A lone phenylalanine stands out among the many charged residues at this site on a bacterial Smr/MutS family protein. It lies on a helix, beside a short strand and neighboring loops.

Target sequence: MSKGHLQIDARIDLHGRRVADAHQAVHDFLKRAHGEGACVVLIVTGKGGARPGTGSAFSDGEIGILRRQAPLWLADPRLRHVVAAFGEASPTHGGAGALYVRLRRR

Starting antibody Fv: VH: QVQLQQSGPELVKPGASVKISCKASGYTNTFQFMNWVKQRPGQGLEWIGRINLKNGYINYSEKFKGKATLTADKSSSTAYMHLSSLTSVDSAVYFCARDDNENYPEGLLAYWGQGTSVTVSS VL: DILLTQSPAILSVSPGERVSLSCRASQSVYDYLHWYQQRTNGSPRPLIKYTYQLASGIPSRFSGSGSGTDFTLNINSVESEDIADYFCQQGYSPSTTFGAGTKLELK

Structure prediction before any mutation:
Amino acid sequence: MSKGHLQIDARIDLHGRRVADAHQAVHDFLKRAHGEGACVVLIVTGKGGARPGTGSAFSDGEIGILRRQAPLWLADPRLRHVVAAFGEASPTHGGAGALYVRLRRR
Amino acid sequence: QVQLQQSGPELVKPGASVKISCKASGYTNTFQFMNWVKQRPGQGLEWIGRINLKNGYINYSEKFKGKATLTADKSSSTAYMHLSSLTSVDSAVYFCARDDNENYPEGLLAYWGQGTSVTVSS
Amino acid sequence: DILLTQSPAILSVSPGERVSLSCRASQSVYDYLHWYQQRTNGSPRPLIKYTYQLASGIPSRFSGSGSGTDFTLNINSVESEDIADYFCQQGYSPSTTFGAGTKLELK
């Protein structure tokens, strides 16, 4: 049962950020956290109100975009030396609205 | 709620040193920076530096290297700033300020102390 | 260091007026632009975070806009409690910086 006892070394909350700004923020965050020796970090995207088949507020639609886009950003080849793995966070750390990211050792 | 309590006012002579404390409550153990900010009377805000309370890493503004020294005591959740070789331009209110832990590397100063007045007079 | 230029330095307005305060960065800071309010003898407090997000406890008459290098703080109907200094701050660089401030006063 490894999910519930991960030590989170750093966190960034992308909720309410525009997509382009959030993309830049994720890159900046991961490079800096990796350089400072973080091992596991948390990226909070929010769950989004734009689940398939639901009506949602305008801001909720943008949150859904962040949730869908963040995994693609983590797969960026420029981050291959930084990102070892990532996956959905436990319910305690935000579930579908957040991602654990394991960083490579230097 | 995070609260930051700073040490009291200081009246010192030129050439002296002073050490200001900032005690935090409501602390969490993620990447947390305690920042220090200077404000001269009627002037704007100048960032001095920050210390990571978890691992002790420090970033200084170039302007304050050699003037300010940042330390912390994790067991008491207290950050310190030592100011050396004081002159009249060092007379100011000094604030500690802390991020909200959730927005790294954005530099947001979410919580501020009440300020510590330092007066350098001959 | 990233220079932040605030204008105007002093703004005098009548109660109920709409005001806009400018902050310009010497290079892009993306959305890492924060606004603070400081009343006389008080500590600064967050007002707007990440360009446009209202900080906790701040009235909805405040709003922020902009991106990159050009940012604006708006107050859609000034109240007497809004008399204060307003500072922008960039959090993009490891060496964070502040603007010189705008002093808001009522006529």

Antibody residues carry H: or L: for the heavy or light chain and are numbered sequentially along each; unprefixed residues belong to the target. All structures and binding outcomes were computed, not measured. A script chose the mutations, applying each round to the running best, initially the starting design, which could not be placed reliably on the target.

## Round 1: L:Y52N

L:Y52N replaced a CDR-L2 tyrosine, whose contacts were unknown, with a small amide. Predicted binding was reduced. The pose remained uncertain, leaving no structural explanation, and the starting design stayed.

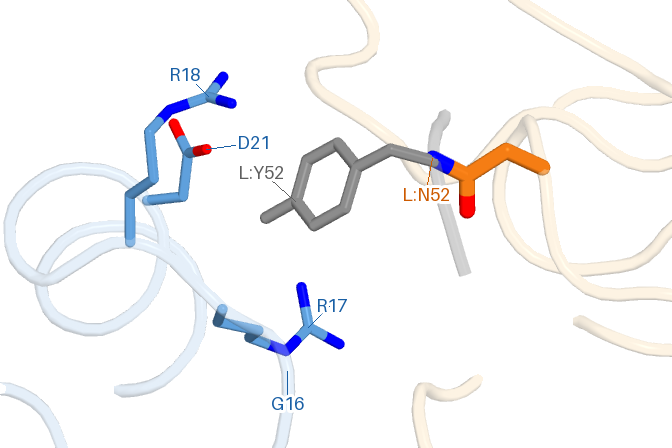
L:Y52N near Gly16, Arg17, Arg18 and Asp21, with the old side chain gray, the new one orange and target residues blue. Only one of the repeated predictions is pictured each time, with dashes for its possible hydrogen bonds; the description keeps to bonds found in a majority of the models.

## Round 2: H:F31N and L:Y52L

H:F31N removed an aromatic ring from CDR-H1, and L:Y52L removed another from CDR-L2. Neither old residue had known partners. The pair gave a predicted loss and was dropped. With no dependable pose, the cause was unclear.

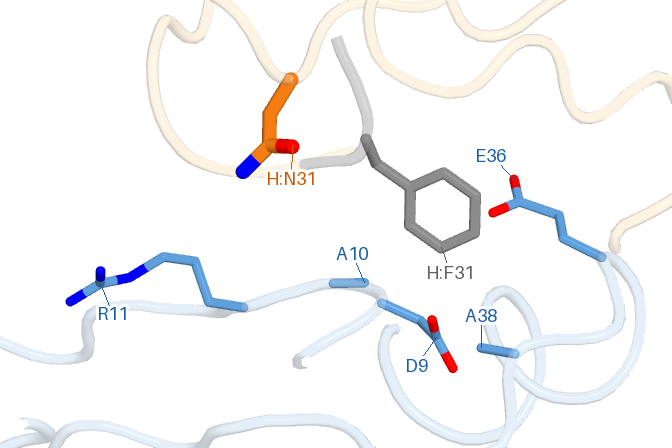
H:F31N with Asp9, Ala10, Arg11, Glu36 and Ala38.

## Round 3: H:N103V and L:Y52H

H:N103V made a polar CDR-H3 position hydrophobic, while L:Y52H introduced a smaller ring. The original contacts were again unknown. Predicted binding fell, and neither mutation was kept. The still unsettled complex could not show why.

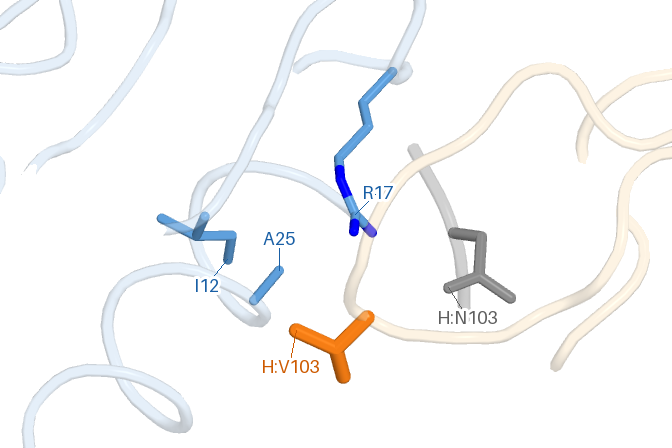
H:N103V near Ile12, Arg17 and Ala25, with the old binder overlaid on the new pose.

## Round 4: L:Y52T

L:Y52T exchanged the same unplaced tyrosine for a short side chain that also bears a hydroxyl. A predicted loss followed, with no reliable pose, so the starting design remained. A hydroxyl alone apparently could not stand in for tyrosine.

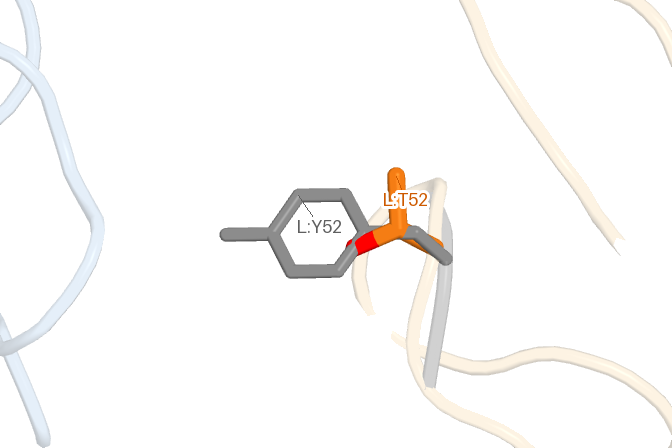
L:Y52T, with the old binder overlaid on the new pose and no target residue near enough to draw.

## Round 5: H:E106Q

H:E106Q neutralized a CDR-H3 glutamate with no established contacts, while preserving its shape. Predicted binding improved, and this became the running best.

A credible pose emerged, with H:Gln106 resting against Ile12 and hydrogen bonding to Arg17. The nearby helix carries Asp28, so removing a negative charge may have relieved repulsion or lowered the cost of burying this side chain.

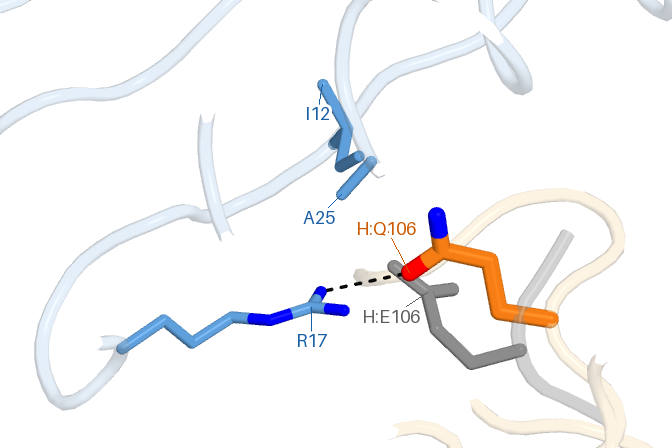
H:E106Q with Ile12, Arg17 and Ala25.

## Round 6: L:L54V

L:L54V shortened a CDR-L2 leucine that had no consistent contact with the target. Predicted binding was essentially unchanged, and the mutation was not retained.

The valine also stayed clear of the target, which probably explains the indifference. Elsewhere, H:Phe31 gained packing against Gly37 and Ala38, and H:Phe33 against Glu36, while H:Gln106 left Ile12. Modelled contacts could evidently shift without a net benefit.

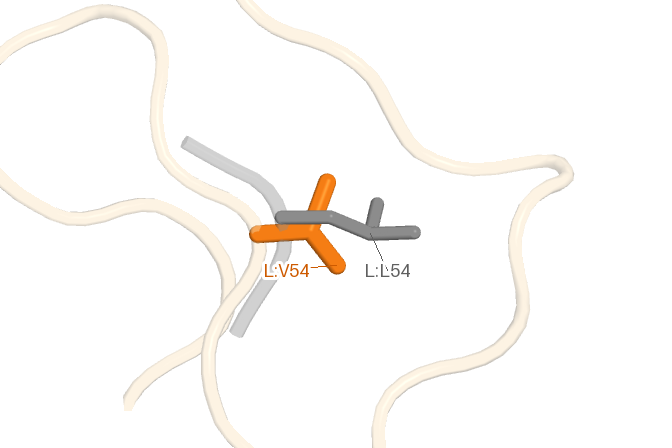
L:L54V, with no target residue near enough to draw.

## Round 7: H:F33H

H:F33H altered a CDR-H1 phenylalanine that only grazed Glu36. The result was a predicted gain, and it joined H:E106Q in the running best.

H:His33 both lay against Glu36 and hydrogen bonded to it. Histidine keeps a flat ring but adds a donor for the carboxylate, a likely reason for the gain. H:Phe31 also formed a backbone hydrogen bond with Asp9 and settled against Gly37 and Ala38. In exchange, the H:Pro105 backbone lost its bond to Arg32, and H:Gln106 its packing with Ile12.

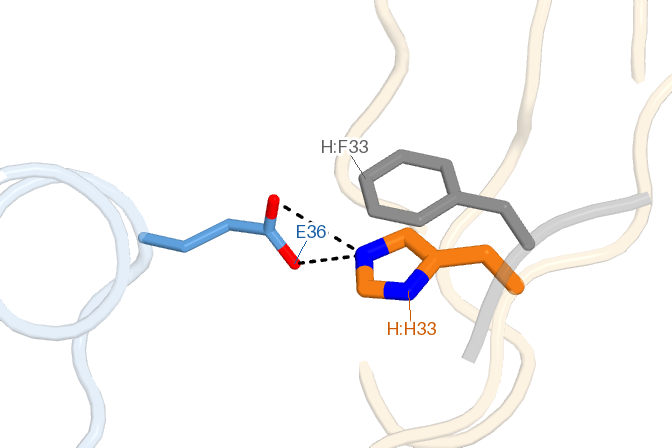
H:F33H beside Glu36.

## Round 8: L:D31S and L:Y32E

L:D31S and L:Y32E changed adjacent CDR-L1 residues. L:Asp31 had formed a salt bridge with Arg17 while touching the like-charged Asp21. L:Tyr32 had covered Ala25 and Asp28, hydrogen bonding to the latter. Predicted binding was sharply reduced, and the running best stood.

The pose became unreliable. Serine could not preserve the salt bridge, and glutamate would put an acid beside Asp28 in place of a ring. Either could have been responsible.

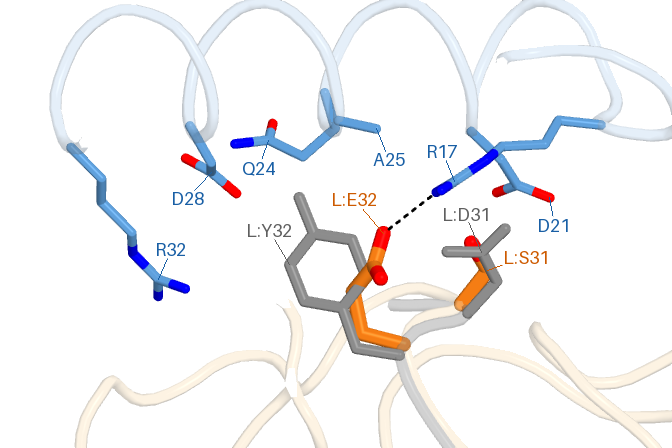
L:D31S and L:Y32E with Arg17, Asp21, Gln24, Ala25, Asp28 and Arg32.

## Round 9: H:F31R and H:Y104L

H:F31R and H:Y104L replaced two aromatics. H:Phe31 had touched Asp9, Glu36, Gly37 and Ala38, with a backbone bond to Asp9. H:Tyr104, in CDR-H3, had nestled among Ala10, Phe29, Arg32, Ala33 and Glu36. A large predicted loss ruled out the pair.

H:Arg31 found no steady partner despite the nearby acids, and H:Leu104 retained only Phe29 and Arg32. H:Asn103 picked up Ala10, but H:His33 and H:Asn52 lost their hydrogen bonds to Glu36. The rings may have braced this end of the interface, though their separate contributions were unresolved.

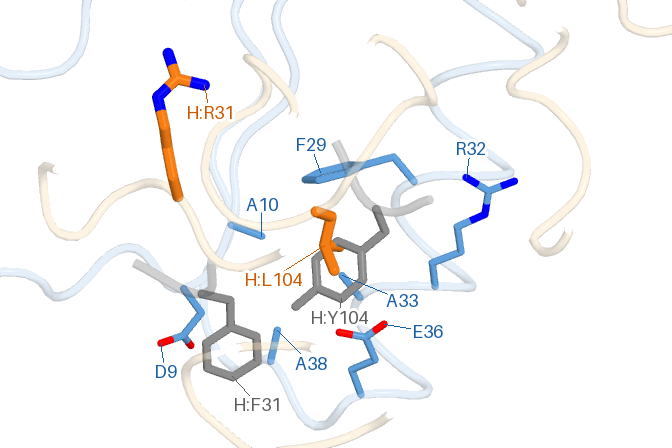
H:F31R and H:Y104L with Asp9, Ala10, Phe29, Arg32, Ala33, Glu36 and Ala38.

## Round 10: H:N29F and L:Y52N

H:N29F enlarged a CDR-H1 residue touching Gln7, while L:Y52N removed a tyrosine now seen lying against Arg18 and hydrogen bonding to it. Predicted binding dropped steeply, and both were discarded.

No trustworthy pose remained. L:Y52N alone had been unfavorable in round 1, and losing the ring against Arg18 plausibly contributed here. The effect of H:N29F could not be separated.

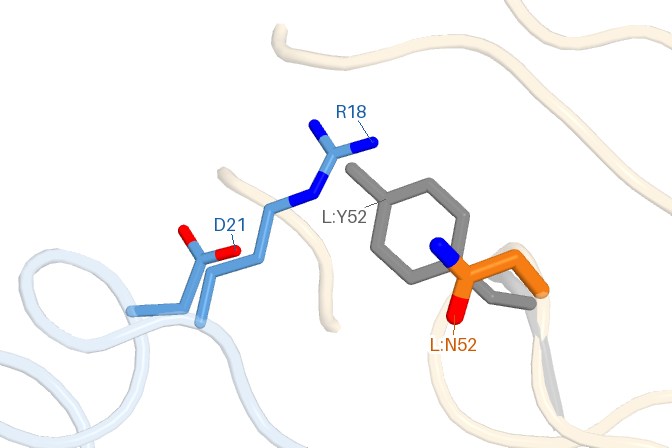
L:Y52N near Arg18 and Asp21, with the variant overlaid on the earlier pose.

## Round 11: H:Y57K and L:Y52Q

H:Y57K changed a CDR-H2 tyrosine resting against Glu36, and L:Y52Q changed the partner of Arg18. Together they produced a predicted loss and were not carried forward.

H:Lys57 still touched Glu36 but formed no salt bridge. L:Gln52 left Arg18 and hydrogen bonded to the Gly16 backbone. H:Phe31 gained Ala10 but lost Gly37, Ala38 and its backbone bond to Asp9. Flexible polar chains perhaps supplied less useful surface than the rings.

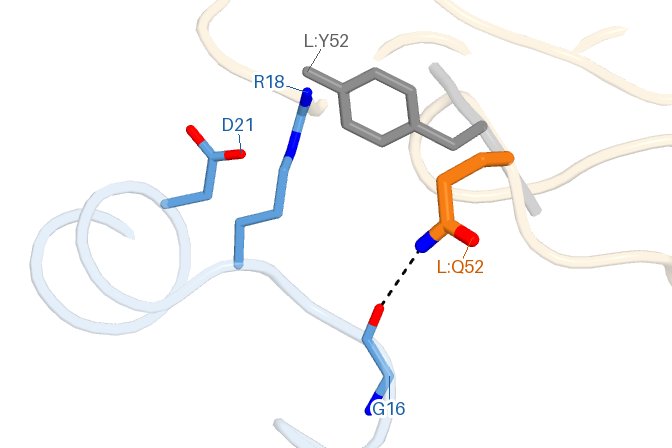
L:Y52Q with Gly16, Arg18 and Asp21.

## Round 12: H:E102P and L:Y92L

H:E102P replaced a CDR-H3 glutamate that made a salt bridge with Arg11 and a backbone bond with Ile12, although it lay near the acidic Asp13. L:Y92L changed a CDR-L3 residue whose backbone bonded to Arg32. The predicted loss was large, so the running best was unchanged.

The antibody could no longer be placed reliably. Proline lacks both the charge and a backbone NH, making it a plausible cause beside the target strand, but it was not tested alone.

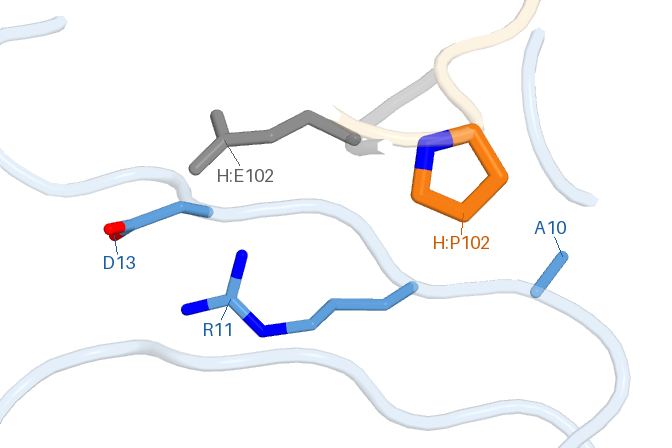
H:E102P near Ala10, Arg11 and Asp13, with the variant overlaid on the earlier pose.

## Round 13: H:Y104I and L:D31Y

H:Y104I replaced the ring lying among Ala10, Phe29, Arg32, Ala33 and Glu36, while L:D31Y replaced the aspartate that paired with Arg17 and touched Asp21. Predicted binding was greatly reduced, and neither was adopted.

The pose was again uncertain. As in round 9, an aliphatic residue may have lacked the reach of H:Tyr104, but the missing salt bridge offered another explanation.

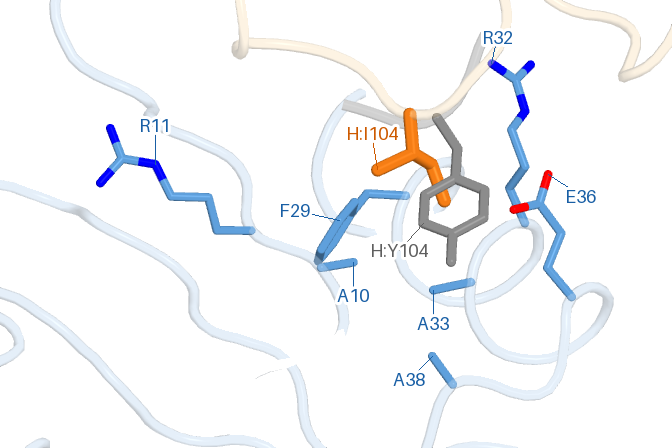
H:Y104I with Ala10, Arg11, Phe29, Arg32, Ala33, Glu36 and Ala38.

## Round 14: H:Q106M and L:Y92R

H:Q106M changed a glutamine that by now only brushed Ala25, Phe29 and Arg32. L:Y92R changed the residue whose backbone bonded to Arg32. This pair brought a predicted gain and entered the running best.

H:Met106 fitted against Ala25, Asp28, Phe29 and Arg32, while L:Arg92 preserved the backbone bond. New hydrogen bonds joined the L:Gly91 backbone to Arg32 and L:Tyr32 to the Gln24 backbone. H:Asn103 met Asp13, and H:Glu102 no longer crowded that acid, although H:Tyr104 lost packing with Ala33 and Glu36. Methionine's flexible, nonpolar chain plausibly suited the helix face around Phe29, but the credit belonged to the pair.

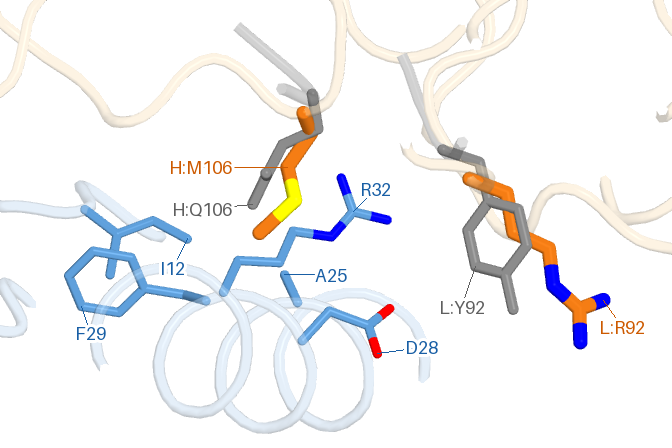
H:Q106M and L:Y92R with Ile12, Ala25, Asp28, Phe29 and Arg32.

## Round 15: L:D31Y

L:D31Y, now alone, replaced the aspartate that bridged to Arg17 beside Asp21. Predicted binding was reduced, and the aspartate stayed.

L:Tyr31 hydrogen bonded to Arg17 and the Asp21 backbone and still touched Asp21. However, the salt bridge was gone, L:Tyr32 lost Ala25, and L:Tyr50 lost its packing with Arg17. The charge pair and compact fit apparently outweighed any repulsion from Asp21.

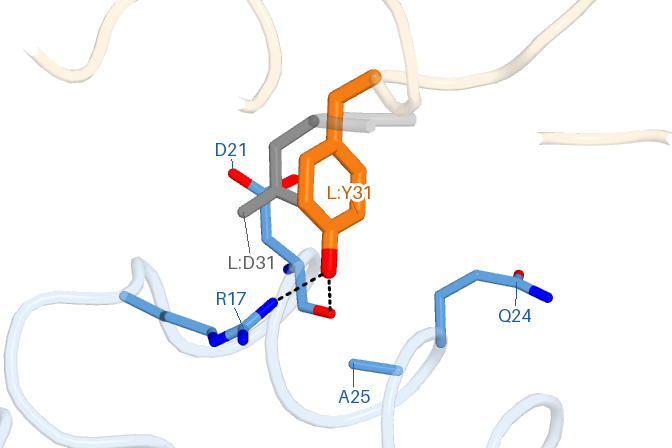
L:D31Y with Arg17, Asp21, Gln24 and Ala25.

## What the target wants

The best design came from round 14 and differed from the start by H:F33H, H:E106M and L:Y92R. Its predicted binding was greatly improved, and its interface was modelled with confidence.

Final sequence: VH: QVQLQQSGPELVKPGASVKISCKASGYTNTFQHMNWVKQRPGQGLEWIGRINLKNGYINYSEKFKGKATLTADKSSSTAYMHLSSLTSVDSAVYFCARDDNENYPMGLLAYWGQGTSVTVSS VL: DILLTQSPAILSVSPGERVSLSCRASQSVYDYLHWYQQRTNGSPRPLIKYTYQLASGIPSRFSGSGSGTDFTLNINSVESEDIADYFCQQGRSPSTTFGAGTKLELK

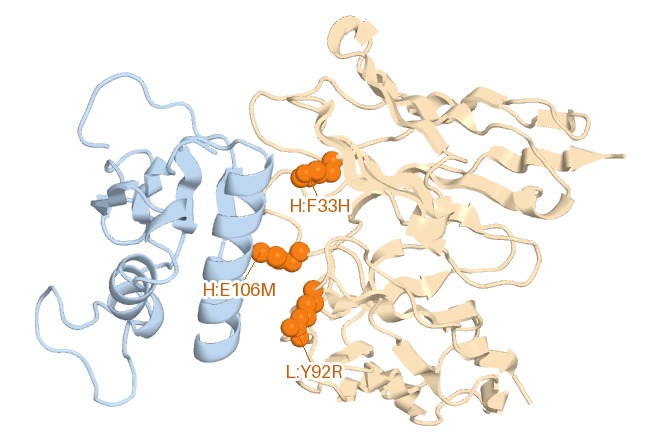
The final complex, with the target pale blue, the binder pale orange and side chains differing from the start as orange spheres.

Along the helix, the predictions favored an uncharged residue at H:106, with methionine covering Ala25 and Phe29 in the best design. H:Tyr104 lay against Phe29 and Arg32, and L:Tyr32 against Ala25 and Asp28. Arg32 bonded to the backbones of L:Gly91 and L:Arg92. At the helix end, Glu36 was served by hydrogen-bond donors, notably H:His33, supported by H:Asn52 and H:Tyr104.

Around the strand and loops, the predictions favored paired charges: L:Asp31 with Arg17, H:Glu102 with Arg11, and H:Lys54, itself never varied, with Asp9. Aromatic rings completed the interface, with L:Tyr52 against Arg18 and H:Phe31 against Asp9, Gly37 and Ala38.

The clearest changes to avoid were glutamate at H:106, tyrosine at L:31, and small polar replacements for L:Tyr52. Paired mutations also argued, less directly, against proline at H:102 and against removing the rings at H:31, H:57, H:104 or L:32.